The target is a pentapeptide repeat-containing protein from Nostoc sp.

Target sequence: MPANLSNADLSYSIMTNTNLVGAFYNSETIFPNGTDLSKAIYLDSGANLSNIFFTKINLSRVNLSNTNLSNSILKYIDLSYANLSNANLTNANLEGAILDGANLEGAIFCTTIMPNGSVRNN

Starting minibinder sequence: MSREELIELAEYLIKKFKEAEEFMKENGIIFIDAEYFIENLEAIKEKVKNGEEVTEDELKFVDIARDVIDEGSPTVEEIKRKKEQ

In silico complex, binder last:
């Protein structure tokens, strides 16, 4: 599975030839100078993650508060205990997603397909 | 599964991920982890071609990749249906 580098301090790591394809990181992650992040994925509070097809990956416990997830395909994704407070889930497809323990306070549901396949509007 | 079958399966899955990524891109959708699967499948394929042993974790990765393609196929078909006029 892709590496979760959220909040990691890698400033003293040797990253030469490290493959970061599909690794995800946030604003708290610290990389050595010159690290190539062109194929890494930024996932943090406030991020614009609209129109993205997420496959069956594990995003449990990640902070996605205040994110724009509109029109994104999140089928079967593990979002258990994730912070989705105030996220925009307009037209998002969460069919089969795992939301156990996730924080959904203030999230926007408009034509959102929920894990059980039902459509939810705020 | 024989070495030849594993190479064929990896090649098949790489093709499917590339096709899905291109299709999603044409429809304004980013397939966020497509390259992750493609690069790891290519690495596994190269190991097998070089006569190297594949770990149990690498075999599980191939199974996961197959599941991702299988579970994503209905989504691709839904987008195609909506776009056809």
């Amino acid at each position: 599975m892709p590496a979760n580098l959220s909040n990691a301090d890698l400033s003293y790591s040797i990253m030469t030839n490290t493959n970061l394809v599909g690794a995800f990181y946030n604003s708290e992650t610290i990389f050595p100078n010159g690290t190539d992040l062109s194929k890494a994925i930024y996932l943090d509070s406030g991020a614009n993650l609209s129109n993205i097809f997420f496959t069956k990956i594990n995003l449990s416990r990640v902070n996605l508060s205040n994110t724009n997830l509109s029109n994104s395909i999140l089928k079967y994704i593990d979002l258990s205990y994730a912070n989705l407070s105030n996220a925009n889930l307009t037209n998002a497809n969460l069919e089969g997603a795992i939301l156990d323990g996730a924080n959904l306070e203030g999230a926007i549901f408009c034509t959102t397909i929920m894990p059980n396949g039902s459509v939810r509007n705020n | 599964m024989s070495r030849e079958e594993l190479i064929e399966l990896a090649e098949y899955l790489i093709k499917k991920f590339k096709e899905a990524e291109e299709f999603m891109k044409e429809n304004g959708i980013i397939f966020i982890d497509a390259e992750y699967f493609i690069e790891n499948l290519e690495a596994i394929k190269e190991k097998v071609k070089n006569g190297e042993e594949v770990t149990e974790d690498e075999l599980k990765f191939v199974d996961i990749a197959r599941d991702v393609i299988d579970e994503g196929s209905p989504t691709v078909e839904e987008i195609k249906r909506k776009k056809e006029q």

All structures and binding changes described here come from a computational model assessing predicted interfaces, not from measurement.

## Round 1: F31L

If the loop mutation F31L is made, the binder is predicted to bind the target far worse. Binder Phe31 rests against target Phe53 and Thr55, whereas the leucine variant cannot be placed reliably. The smaller, aliphatic side chain probably fails to replace the ring's packing, and Phe31 stays.

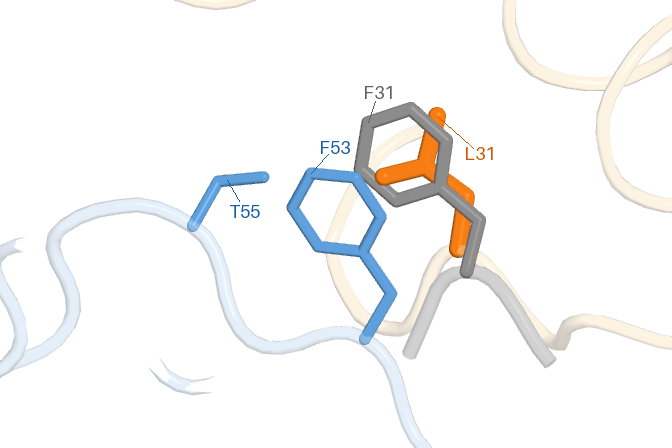
F31L beside target Phe53 and Thr55, with the old side chain gray, the new one orange and target residues blue. These views use one predicted model apiece and draw its polar contacts as dashes; a bond that most other predictions lack is treated as absent in the text.

## Round 2: E35P

Following E35P in helix 2, the binder is expected to bind about as strongly as before. Glutamate forms a salt bridge with target Lys39, while proline only grazes target Val21. That bridge appears dispensable, but the mutation is not adopted.

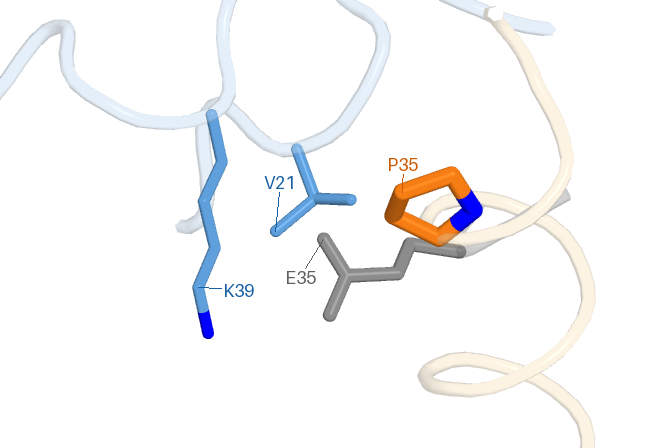
E35P with target Val21 and Lys39.

## Round 3: E39I

Relative to the best design so far, E39I in helix 2 leaves the predicted interaction essentially unchanged. Isoleucine preserves packing against target Val21 but gives up a hydrogen bond to target Asn19 and a salt bridge to target Lys39. Nonpolar contact may offset these losses. Glu39 is retained.

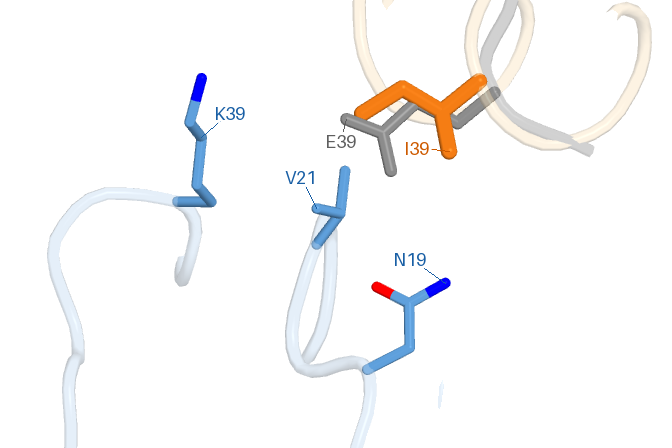
E39I with target Asn19, Val21 and Lys39.

## Round 4: G72A

With G72A in helix 3, predicted binding is far stronger than for the best design so far. Glycine scarcely reaches target Phe53, whereas alanine packs against it, plausibly filling a gap while also stabilizing the helix. Among other shifts, binder Glu71 gains a salt bridge to target Lys75, and binder Asp33 trades its hydrogen bond to target Thr55 for contact with target Phe54. G72A is carried forward.

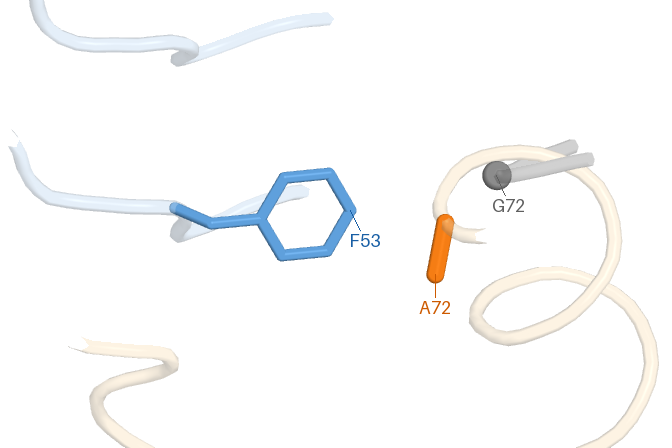
G72A with target Phe53.

## Round 5: G28T, I32F and Y36L

Judged against the best design so far, the variant combining G28T and I32F in the loop with Y36L in helix 2 has a far looser predicted hold. Beforehand, binder Gly28 brushes target Asn51, binder Ile32 contacts target Ile41, Ile52 and Phe54, and binder Tyr36 covers target Met1, Pro2, Val21 and Gly22. The variant yields no trustworthy arrangement, and no single mutation can be blamed. All three are discarded.

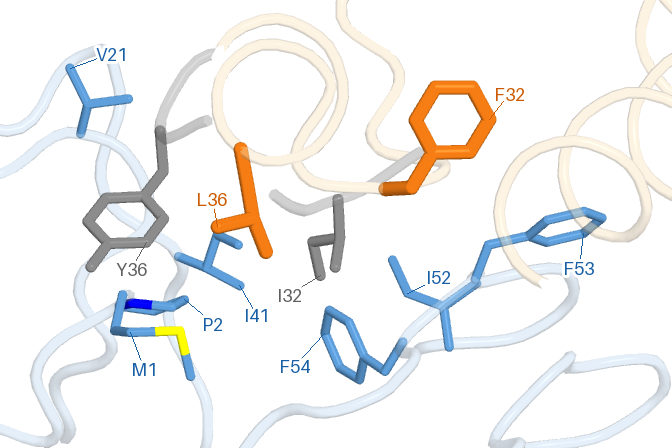
I32F and Y36L with target Met1, Pro2, Val21, Ile41, Ile52, Phe53 and Phe54.

## Round 6: I30Q

Assuming the binder acquires I30Q, the modelled complex is about as stable as before. Both residues hydrogen-bond from the loop's backbone to that of target Asn51 and Phe53, which probably explains why the exchange matters little. Ile30 remains.

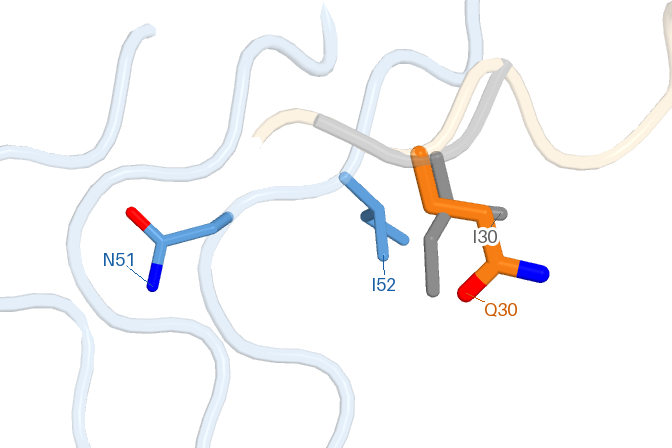
I30Q with target Asn51 and Ile52.

## Round 7: E35S

If E35S is made in helix 2, the binder is predicted to bind worse. Glu35 now only skims target Val21 and Lys39, and serine retains just the faint Val21 contact. The contacts do not explain the decline, particularly as proline is tolerated here in the starting design. The mutation is dropped.

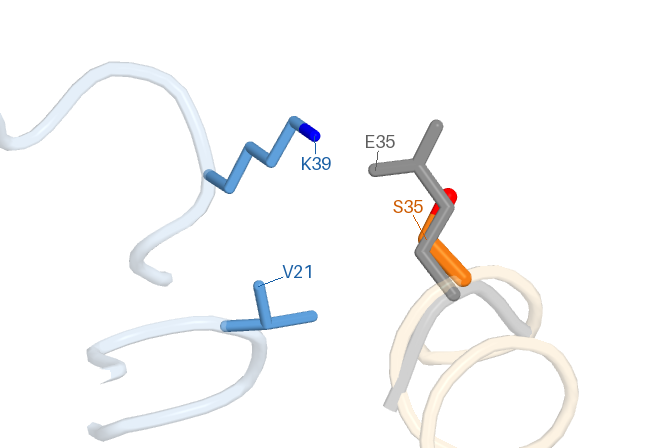
E35S with target Val21 and Lys39.

## Round 8: G28N, I32F and E35L

Following G28N and I32F in the loop and E35L in helix 2, the binder is expected to bind more weakly. Binder Asn28, like glycine, hardly meets target Asn51. Binder Phe32 reaches additionally to target Leu43 and Ile57, and binder Leu35 lies against target Val21 and Lys39, but binder Glu39 loses its hydrogen bond to target Asn19. Wider hydrophobic contact thus does not guarantee improvement. The cause is not isolated, and the set is rejected.

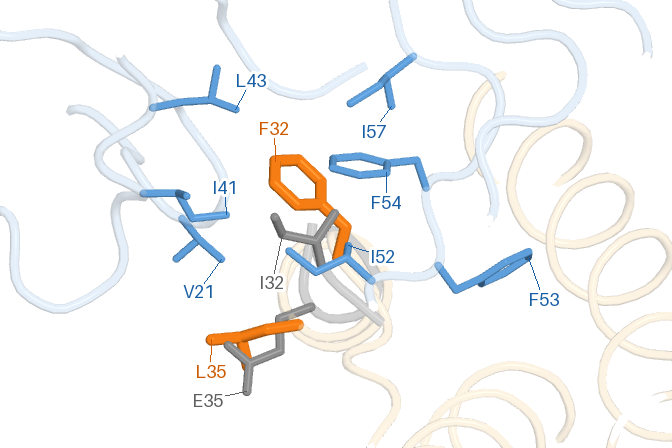
I32F and E35L with target Val21, Ile41, Leu43, Ile52, Phe53, Phe54 and Ile57.

## Round 9: Y36G

Relative to the best design so far, Y36G in helix 2 makes the predicted interaction stronger. Tyrosine's packing against target Met1, Pro2, Val21 and Gly22 shrinks to glancing contact with the last two. However, binder Phe37 now engages target Pro2 and Ile57, and binder Glu39 settles against target Lys39 while losing its bond to target Asn19. Removing the bulky ring may let its neighbors fit more closely. Y36G is kept alongside G72A.

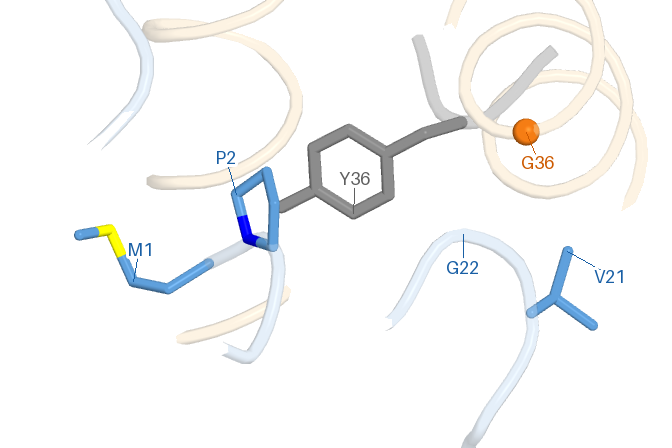
Y36G with target Met1, Pro2, Val21 and Gly22.

## Round 10: A34L

With A34L in helix 2, computed binding is far weaker than for the best design so far. Neither residue touches the target consistently, so contacts offer no explanation. Leucine might crowd the binder's own fold. Ala34 stays.

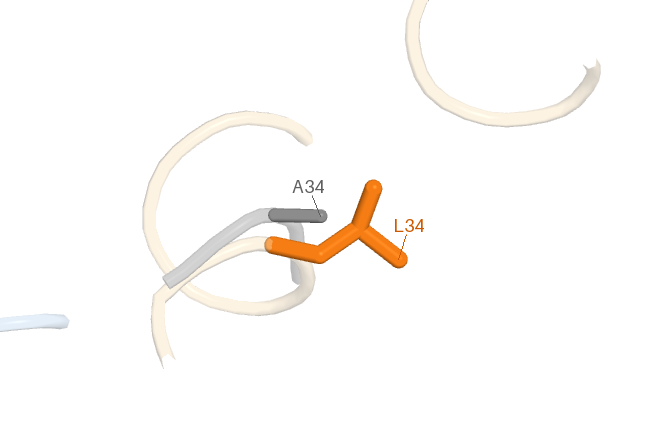
A34L, with no target residue near enough to be drawn.

## Round 11: D67E

Judged against the best design so far, the D67E variant's predicted hold is neither clearly firmer nor looser. The longer side chain extends from helix 3 to pack against target Lys56, which aspartate only grazes. Binder Lys60 and Ile64 meanwhile release target Met1 and Pro2, respectively, perhaps cancelling the gain. Asp67 is retained.

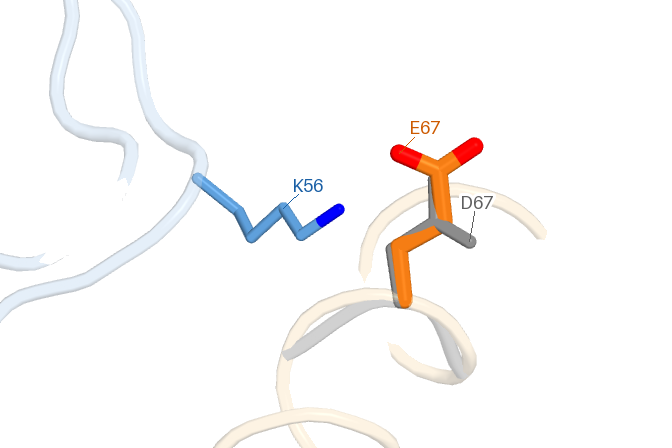
D67E with target Lys56.

## Round 12: F31V

Assuming the binder acquires F31V, the complex is predicted to be far less stable. The loop's phenylalanine lies against target Phe53, but with valine no dependable bound structure emerges. As with leucine, an aliphatic group seems a poor substitute for the ring, and it is rejected.

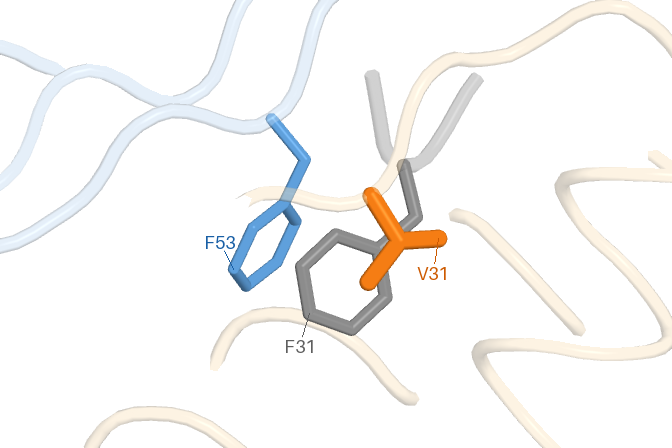
F31V with target Phe53.

## Round 13: I64R

If I64R is made in helix 3, the binder is expected to bind about equally well. Isoleucine contacts target Met1 and Pro2, whereas arginine only brushes target Lys56 and Ile57. Binder Phe37 and Lys60 lose packing, but binder Asn40 and Glu58 pick up target Met1, suggesting a compensating rearrangement. The mutation is not kept.

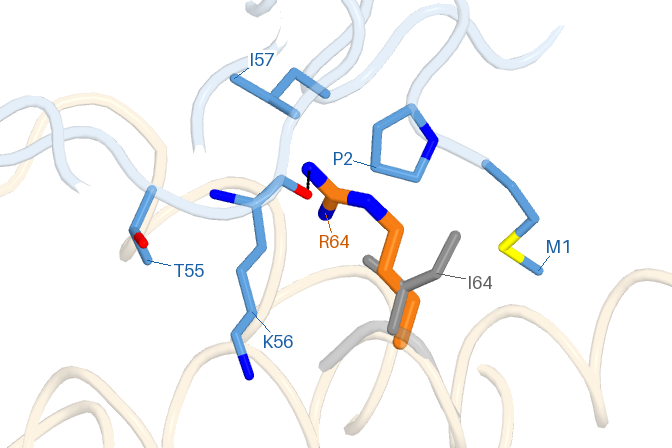
I64R with target Met1, Pro2, Thr55, Lys56 and Ile57.

## Round 14: F31Y

Following F31Y in the loop, the binder is predicted to bind far more weakly. Tyrosine still meets target Phe53, but binder Lys60, Ile64 and Val68 lose contact with target Met1, Pro2 and Thr55, respectively. The added hydroxyl may be hard to accommodate and displace helix 3. Phe31 remains.

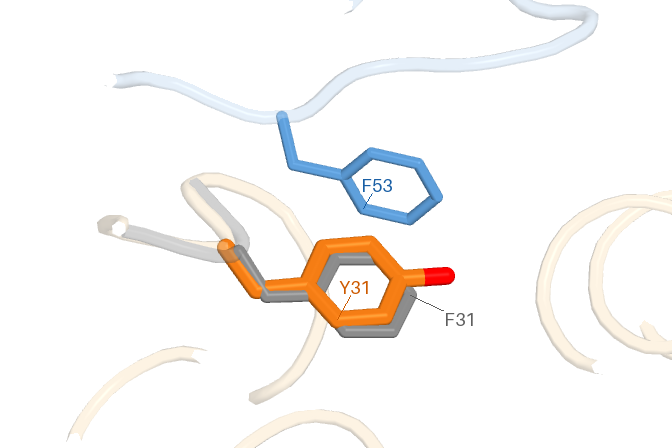
F31Y with target Phe53.

## Round 15: I32M

Relative to the best design so far, the loop mutation I32M makes little difference to the modelled interaction. Methionine maintains the backbone hydrogen bond to target Phe53 and packing against target Phe54, while exchanging target Ile41 for Ile52. A flexible hydrophobic side chain appears acceptable, though Ile32 stays.

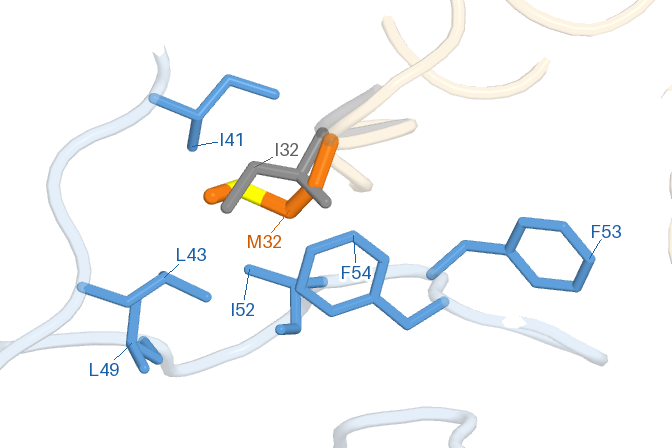
I32M with target Ile41, Leu43, Leu49, Ile52, Phe53 and Phe54.

## Round 16: I30N, D33L and I64H

With I30N in the loop, D33L in helix 2 and I64H in helix 3, predicted binding is stronger than for the best design so far. Binder Asn30 preserves isoleucine's contacts. Where Asp33 meets only target Phe54, leucine also reaches target Phe24 and Ile57, a nonpolar patch that plausibly suits it better than a charge. Binder His64 keeps target Met1, leaves Pro2, and both packs against target Lys56 and hydrogen-bonds to its backbone.

Elsewhere, binder Glu78 gains a salt bridge to target Lys75, while binder Ile32 loses its backbone bond to target Phe53. The three mutations cannot be credited separately and are carried forward together.

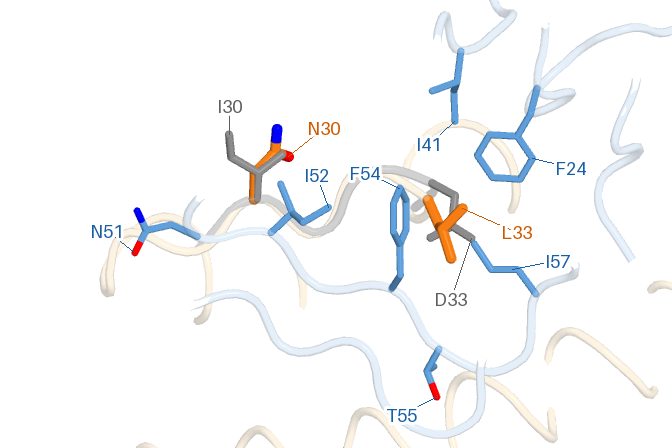
D33L and I30N with target Phe24, Ile41, Asn51, Ile52, Phe54, Thr55 and Ile57.

## What the predictions favor

The best design overall carries I30N, D33L, Y36G, I64H and G72A, and is predicted to bind far better than the starting design.

Final sequence: MSREELIELAEYLIKKFKEAEEFMKENGINFILAEGFIENLEAIKEKVKNGEEVTEDELKFVDHARDVIDEASPTVEEIKRKKEQ

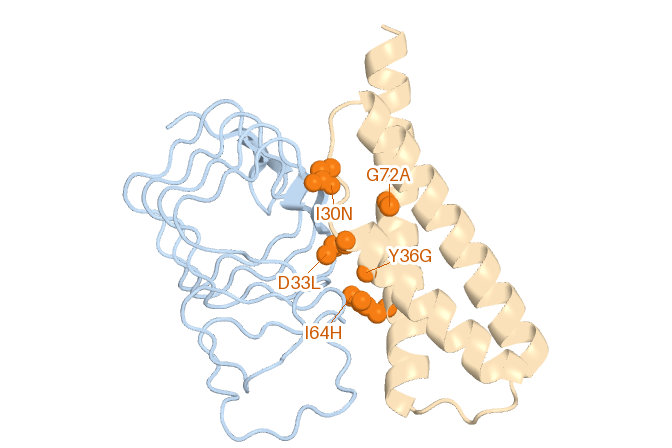
The final complex, with the target pale blue, the binder pale orange and side chains that differ from the start as orange spheres.

The predictions favor a binder that closely surrounds target Phe53, here using Met24, Ile29, Phe31, Ala72 and Thr75. Position 31 calls for phenylalanine over leucine, valine or tyrosine, and position 72 for alanine over glycine. Binder position 30 pairs with the target's backbone and tolerates polar side chains, while position 32 accepts isoleucine or methionine against target Phe54.

Around this center, the favored design has glycine rather than tyrosine at 36. It also places Leu33 on the target's hydrophobic patch and His64 beside target Lys56, although these are supported only in combination with Asn30. Binder Glu71 and Glu78 complement target Lys75, whereas either starting salt bridge to target Lys39 appears individually expendable. The predictions argue against leucine at binder position 34, serine at 35, and both combinations containing Phe32, suggesting that this target rewards a close fit more than added bulk.